Shaping an antibody against a Pirellulaceae protein

A lysine stood out from one strand of the target, its positive charge met by aspartates on the antibody's CDR-H3 loop. The target was a carboxypeptidase regulatory-like domain-containing protein from Pirellulaceae, and the binder was an antibody Fv. All structures here were modelled, and every effect on binding was predicted from them, not measured.

Target: MNTTKPYGYLWLGIVLLGLAPMLGCDKSVATHPVSGKVVLANGSPANGGIVKFRTTSEEGEMVKASGKIQSDGSFQLSTFEDGDGALEGDHEVILFSPASGDGNVSVAPNFASKYRNYETSGLKFAIAPGENDIVIQLEAR

Starting antibody: VH: QVQLVQSGAEVKKPGASVKVSCKAFGYNITKYYLHWVRQAPGQGLEWVGWITDFRNRANYAQKFQGRVTMTRDTSISTAYMELSRLRSDDTAVYYCARDGDPGDAFAIWGQGTMVTVSS VL: DIQMTQSPSSVSASVGDRVTIACRASESTDDLLNWYQQRPGKAPQLLIYATDNLESGVPSRFSGSGSGTDFTLTINSLQPEDFATYYCQQEYHRPYTFGGGTKLEIK

Heavy and light chain residues carry the prefixes H: and L:, and target residues have none. Numbering runs sequentially along each chain.

Trial 1 made the change H:R57W in CDR-H2, where arginine grazed S28. Here predicted binding held steady, and the starting antibody remained the working design. Tryptophan rested against F80, but the pose shifted and salt bridges were exchanged, so gains and losses may have cancelled.

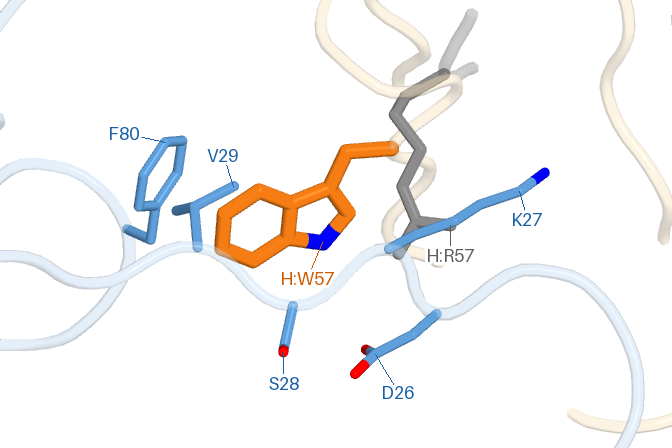
H:R57W near S28 and F80, with the old side chain gray, the new one orange and target residues blue. These views use one predicted model apiece and draw its polar contacts as dashes; only those that persist from model to model count as bonds in the text.

Trial 2 introduced H:G103S in CDR-H3, where glycine only brushed K52 and F96. With serine in place, modelled binding tightened, and the change was kept. Serine packed against F96 in a shifted pose, perhaps filling space that glycine had left empty.

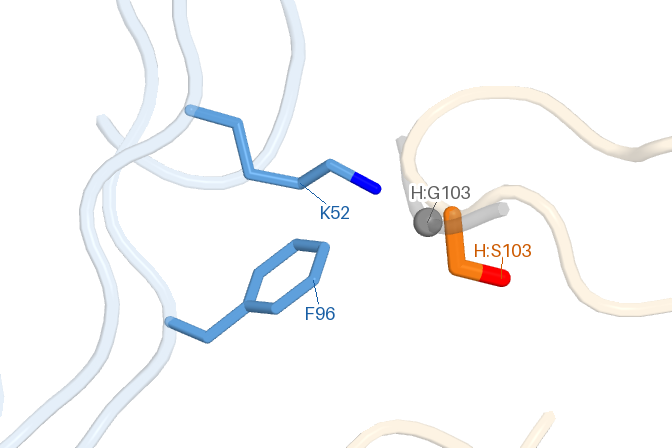
H:G103S beside K52 and F96.

Trial 3 tested H:P102N next door, where proline lay against I94, F96 and R116. The change was predicted to be highly beneficial and joined the working design. Asparagine hydrogen-bonded to N117 and the Y118 backbone, while H:T30 gained bonds to the backbone of G60 and M62. An amide probably suited this polar loop better than proline, which cannot donate a hydrogen bond.

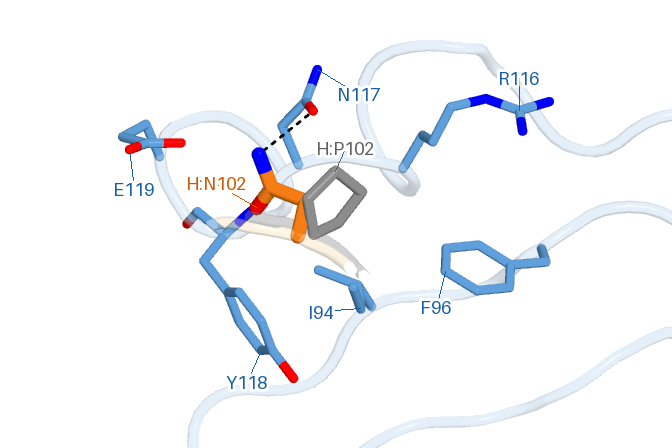
H:P102N among F96, R116, N117 and Y118.

Trial 4 made H:F54Y in CDR-H2, where phenylalanine touched S57, E61, V63, F80 and L87. This left the predicted hold as it was, and the change was dropped. Tyrosine retained most of that packing, suggesting that the ring mattered more than the hydroxyl.

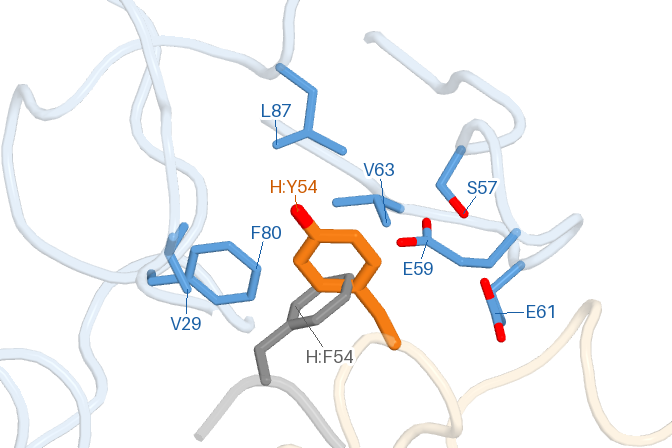
H:F54Y near V63, F80 and L87, with the old binder laid onto the new pose.

Trial 5 combined H:T30K in CDR-H1 with H:A58H in CDR-H2. Threonine contacted the stretch from G60 to M62, while alanine had no lasting partner. Here computed binding stayed level, and neither change was kept. Lysine bonded to the backbone of E59 instead of G60 and preserved the main-chain bond to M62. Histidine found no steady contact.

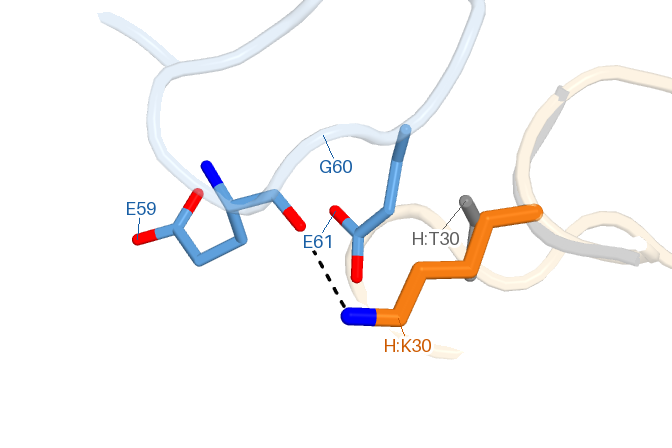
H:T30K beside E59, G60 and E61.

Trial 6 introduced L:D31E in CDR-L1, where aspartate formed a salt bridge with K68. With the longer acid, predicted binding was steady, so aspartate stayed. Glutamate preserved the bridge and also touched A99, suggesting that either length would serve.

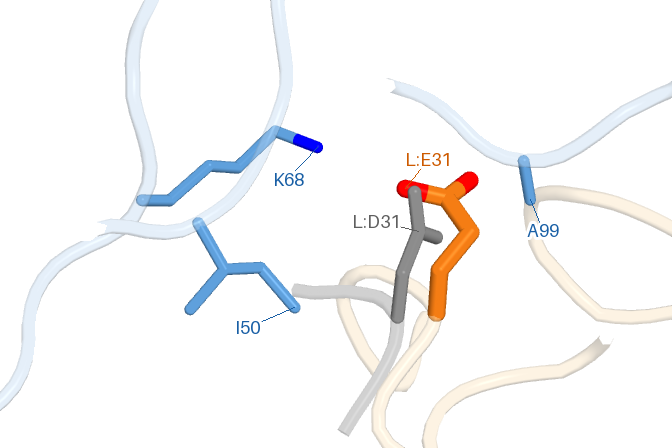
L:D31E near K68 and A99.

Trial 7 tested L:D52I in CDR-L2, where aspartate touched A99 and bonded to the S100 backbone. The change was predicted to be neutral and was set aside. Isoleucine still met A99 but lost the hydrogen bond, which apparently mattered little.

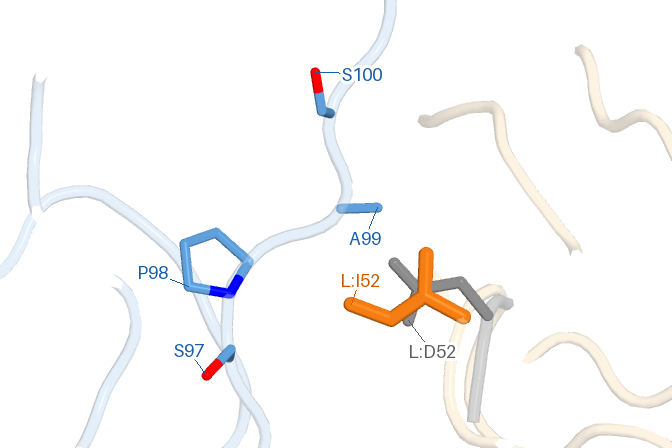
L:D52I beside A99 and S100.

Trial 8 paired H:T30K, again beside G60 to M62, with L:H93K in CDR-L3, where histidine bonded to D82. The pair left the modelled hold unchanged and was not kept. H:K30 behaved as before, while L:K93 lost touch with D82, so that contact seemed dispensable.

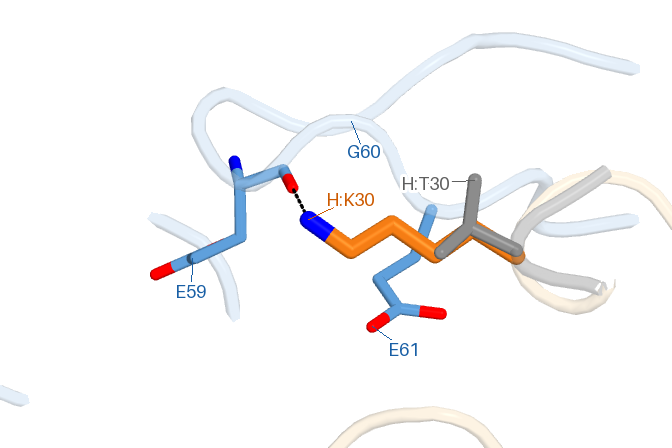
H:T30K near E59, G60 and E61.

Trial 9 combined H:D53S in CDR-H2 with L:L32Y in CDR-L1. Aspartate had pressed against E61, another acid, and leucine against I50. Here predicted binding rose, and both changes entered the working design. Serine bonded to the M62 backbone. Tyrosine stayed on I50 while bonding to S66 and the backbone of G67 and K68. Relief of repulsion and the new bonds could each have helped, but neither change was tested alone.

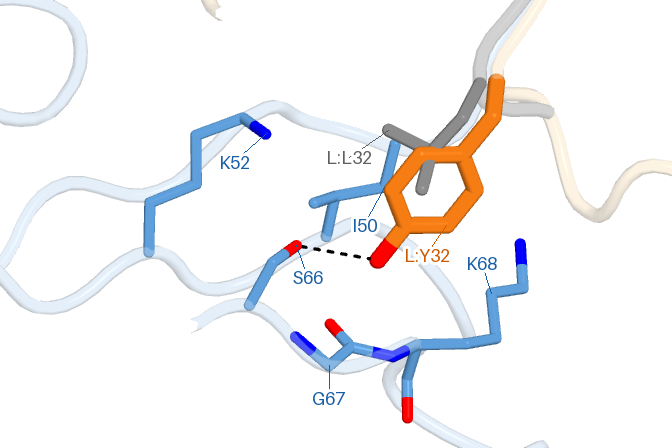
L:L32Y among I50, S66, G67 and K68.

Trial 10 joined H:F54Y, in the patch around V63, F80 and L87, with L:D31Y, at the partner of K68. With both introduced, modelled binding loosened, and they were discarded. H:Y54 retained most of its packing, whereas L:Y31 gave up the salt bridge to lie against G49, I50, P98 and A99.

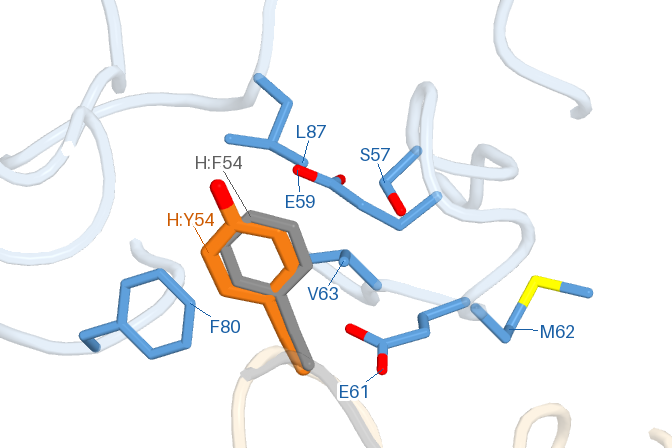
H:F54Y among S57, V63, F80 and L87.

Trial 11 tested L:D31Y alone, again replacing the acid facing K68. It was predicted to be detrimental and was dropped. Tyrosine packed as in the previous trial, and neighbouring L:Y32 again lost its bond to S66. Since glutamate had been tolerated, lost charge or the ring's bulk was the likely cause.

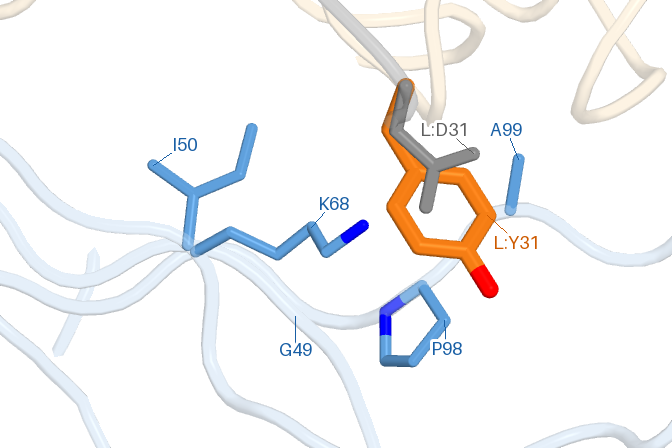
L:D31Y near I50, K68, P98 and A99.

Trial 12 made H:T52I in CDR-H2, where threonine scarcely reached F80. This left the predicted hold about the same, and threonine stayed. Isoleucine and H:W50 both settled against F80, but hydrogen bonds to G60 and M62 were lost nearby, possibly offsetting the gain.

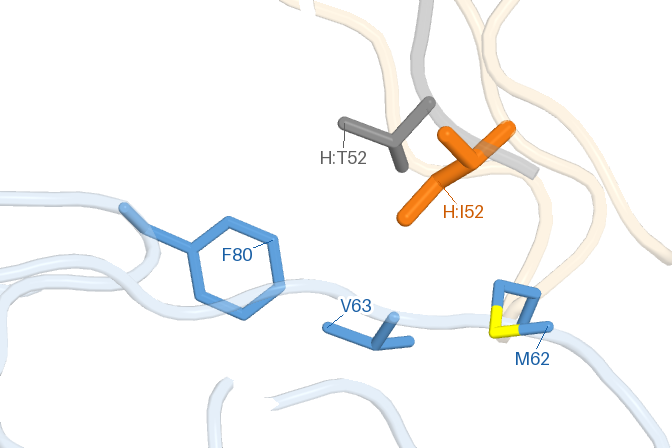
H:T52I near M62, V63 and F80.

Trial 13 introduced H:N102S, where asparagine bonded to N117 and the Y118 backbone. Here predicted binding fell, so asparagine was retained. Serine still bonded to N117 but no longer packed there or bonded to Y118, probably because it was too short.

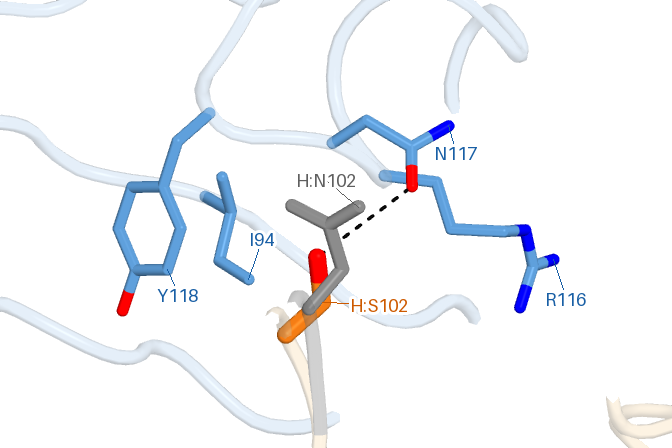
H:N102S beside N117 and Y118.

Trial 14 combined H:D99N and H:D104W in CDR-H3. Both aspartates formed salt bridges with K64, and H:D104 also paired with K52. With these changes, predicted binding was far looser, and they were rejected. No reliable pose emerged, so the new contacts were unknown. Lost charge pairing was a plausible cause, as was the bulk of tryptophan.

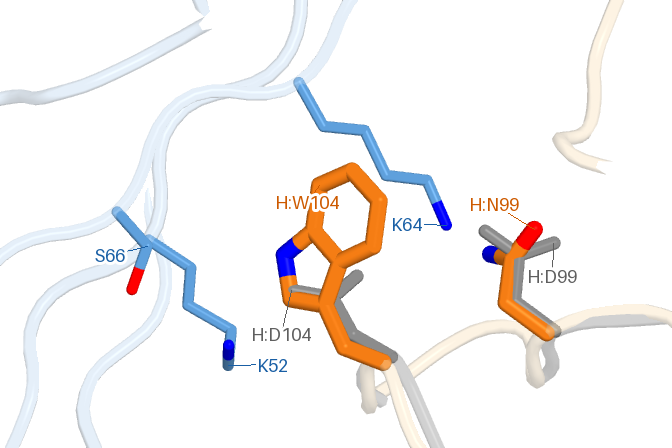
H:D99N and H:D104W near K52 and K64, with the variant laid onto the earlier design's pose.

Trial 15 paired H:S53V with H:N102H, replacing residues that bonded to M62 and to N117 and Y118, respectively. The pair was predicted to be highly detrimental and was dropped. Valine touched E61 without bonding to M62. Histidine lay against N117 and Y118 but bonded to E119 instead. Losing the original hydrogen bonds probably hurt, though the cost could not be assigned to either change.

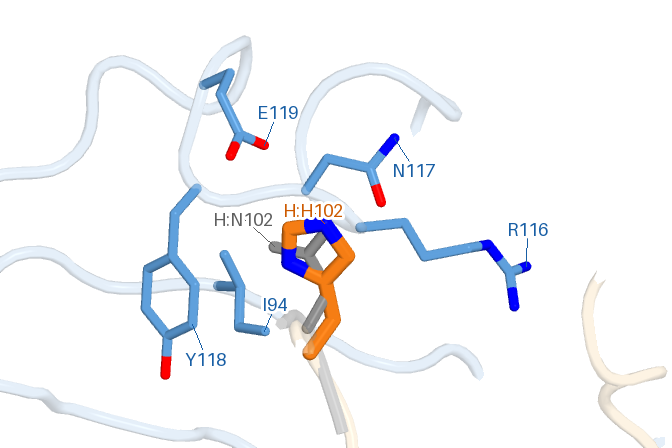
H:N102H among N117, Y118 and E119.

Trial 16 made H:Y33W in CDR-H1 together with H:F54E. Tyrosine had bonded to the K64 backbone, and phenylalanine had touched V29, S57, V63, F80 and L87. The pair left the modelled hold far looser and was discarded. Tryptophan bonded to the M62 backbone instead and met V63 and F80. Glutamate lost F80 and L87 and approached E59. An acid likely fitted this oily, acid-edged patch poorly, although either change could have contributed.

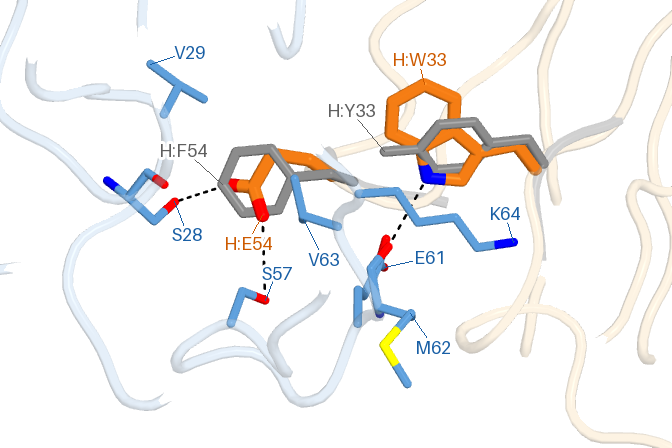
H:Y33W and H:F54E near V29, S57, M62, V63 and K64.

Trial 17 combined H:T52I, at the edge of F80, with H:F54Y, whose old ring touched F80 and the surrounding patch. Here predicted binding rose, and both were kept. Isoleucine and H:W50 covered F80, while tyrosine lay against V29, S57, V63 and L87. Each change had been neutral alone, H:F54Y on an earlier working design, so together they may have shared out this surface better.

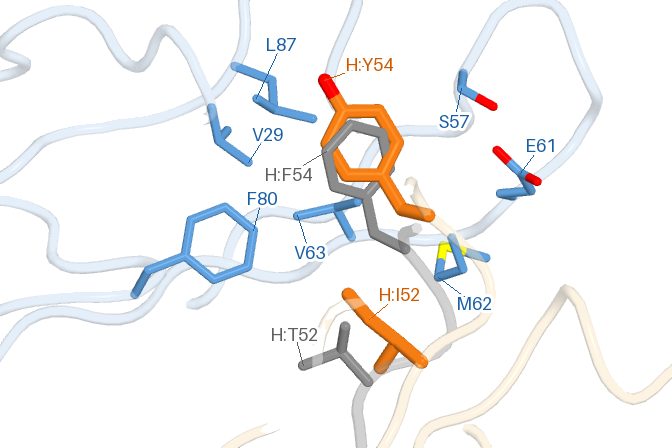
H:T52I and H:F54Y among V29, V63, F80 and L87.

The best design carried H:T52I, H:D53S, H:F54Y, H:P102N, H:G103S and L:L32Y. Its interface was modelled with confidence, and it was predicted to bind far better than the start.

Final antibody: VH: QVQLVQSGAEVKKPGASVKVSCKAFGYNITKYYLHWVRQAPGQGLEWVGWIISYRNRANYAQKFQGRVTMTRDTSISTAYMELSRLRSDDTAVYYCARDGDNSDAFAIWGQGTMVTVSS VL: DIQMTQSPSSVSASVGDRVTIACRASESTDDYLNWYQQRPGKAPQLLIYATDNLESGVPSRFSGSGSGTDFTLTINSLQPEDFATYYCQQEYHRPYTFGGGTKLEIK

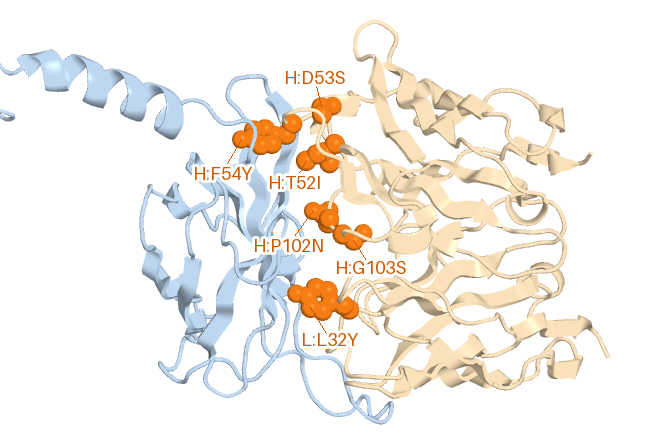
The whole final complex, with the target pale blue, the binder pale orange and side chains that differ from the start as orange spheres.

The predictions favored acids at H:99 and H:104 facing K64 and K52, and asparagine at H:102 reaching N117 and the Y118 backbone, with serine beside it at H:103. The hydrophobic patch of V29, V63, F80 and L87 was best served by isoleucine at H:52 together with tyrosine at H:54. Serine at H:53, next to E61, and tyrosine at L:32, by S66, were likewise favored as a pair. An acid was preferred over tyrosine at L:31, although in the final model it bonded to the A99 backbone rather than K68.

The predictions argued against shortening H:N102, and against combinations that removed the CDR-H3 acids, traded away the hydrogen bonds at H:53 and H:102, or put an acid into the hydrophobic patch. Extra packing alone seldom improved predicted binding when it cost polar contacts.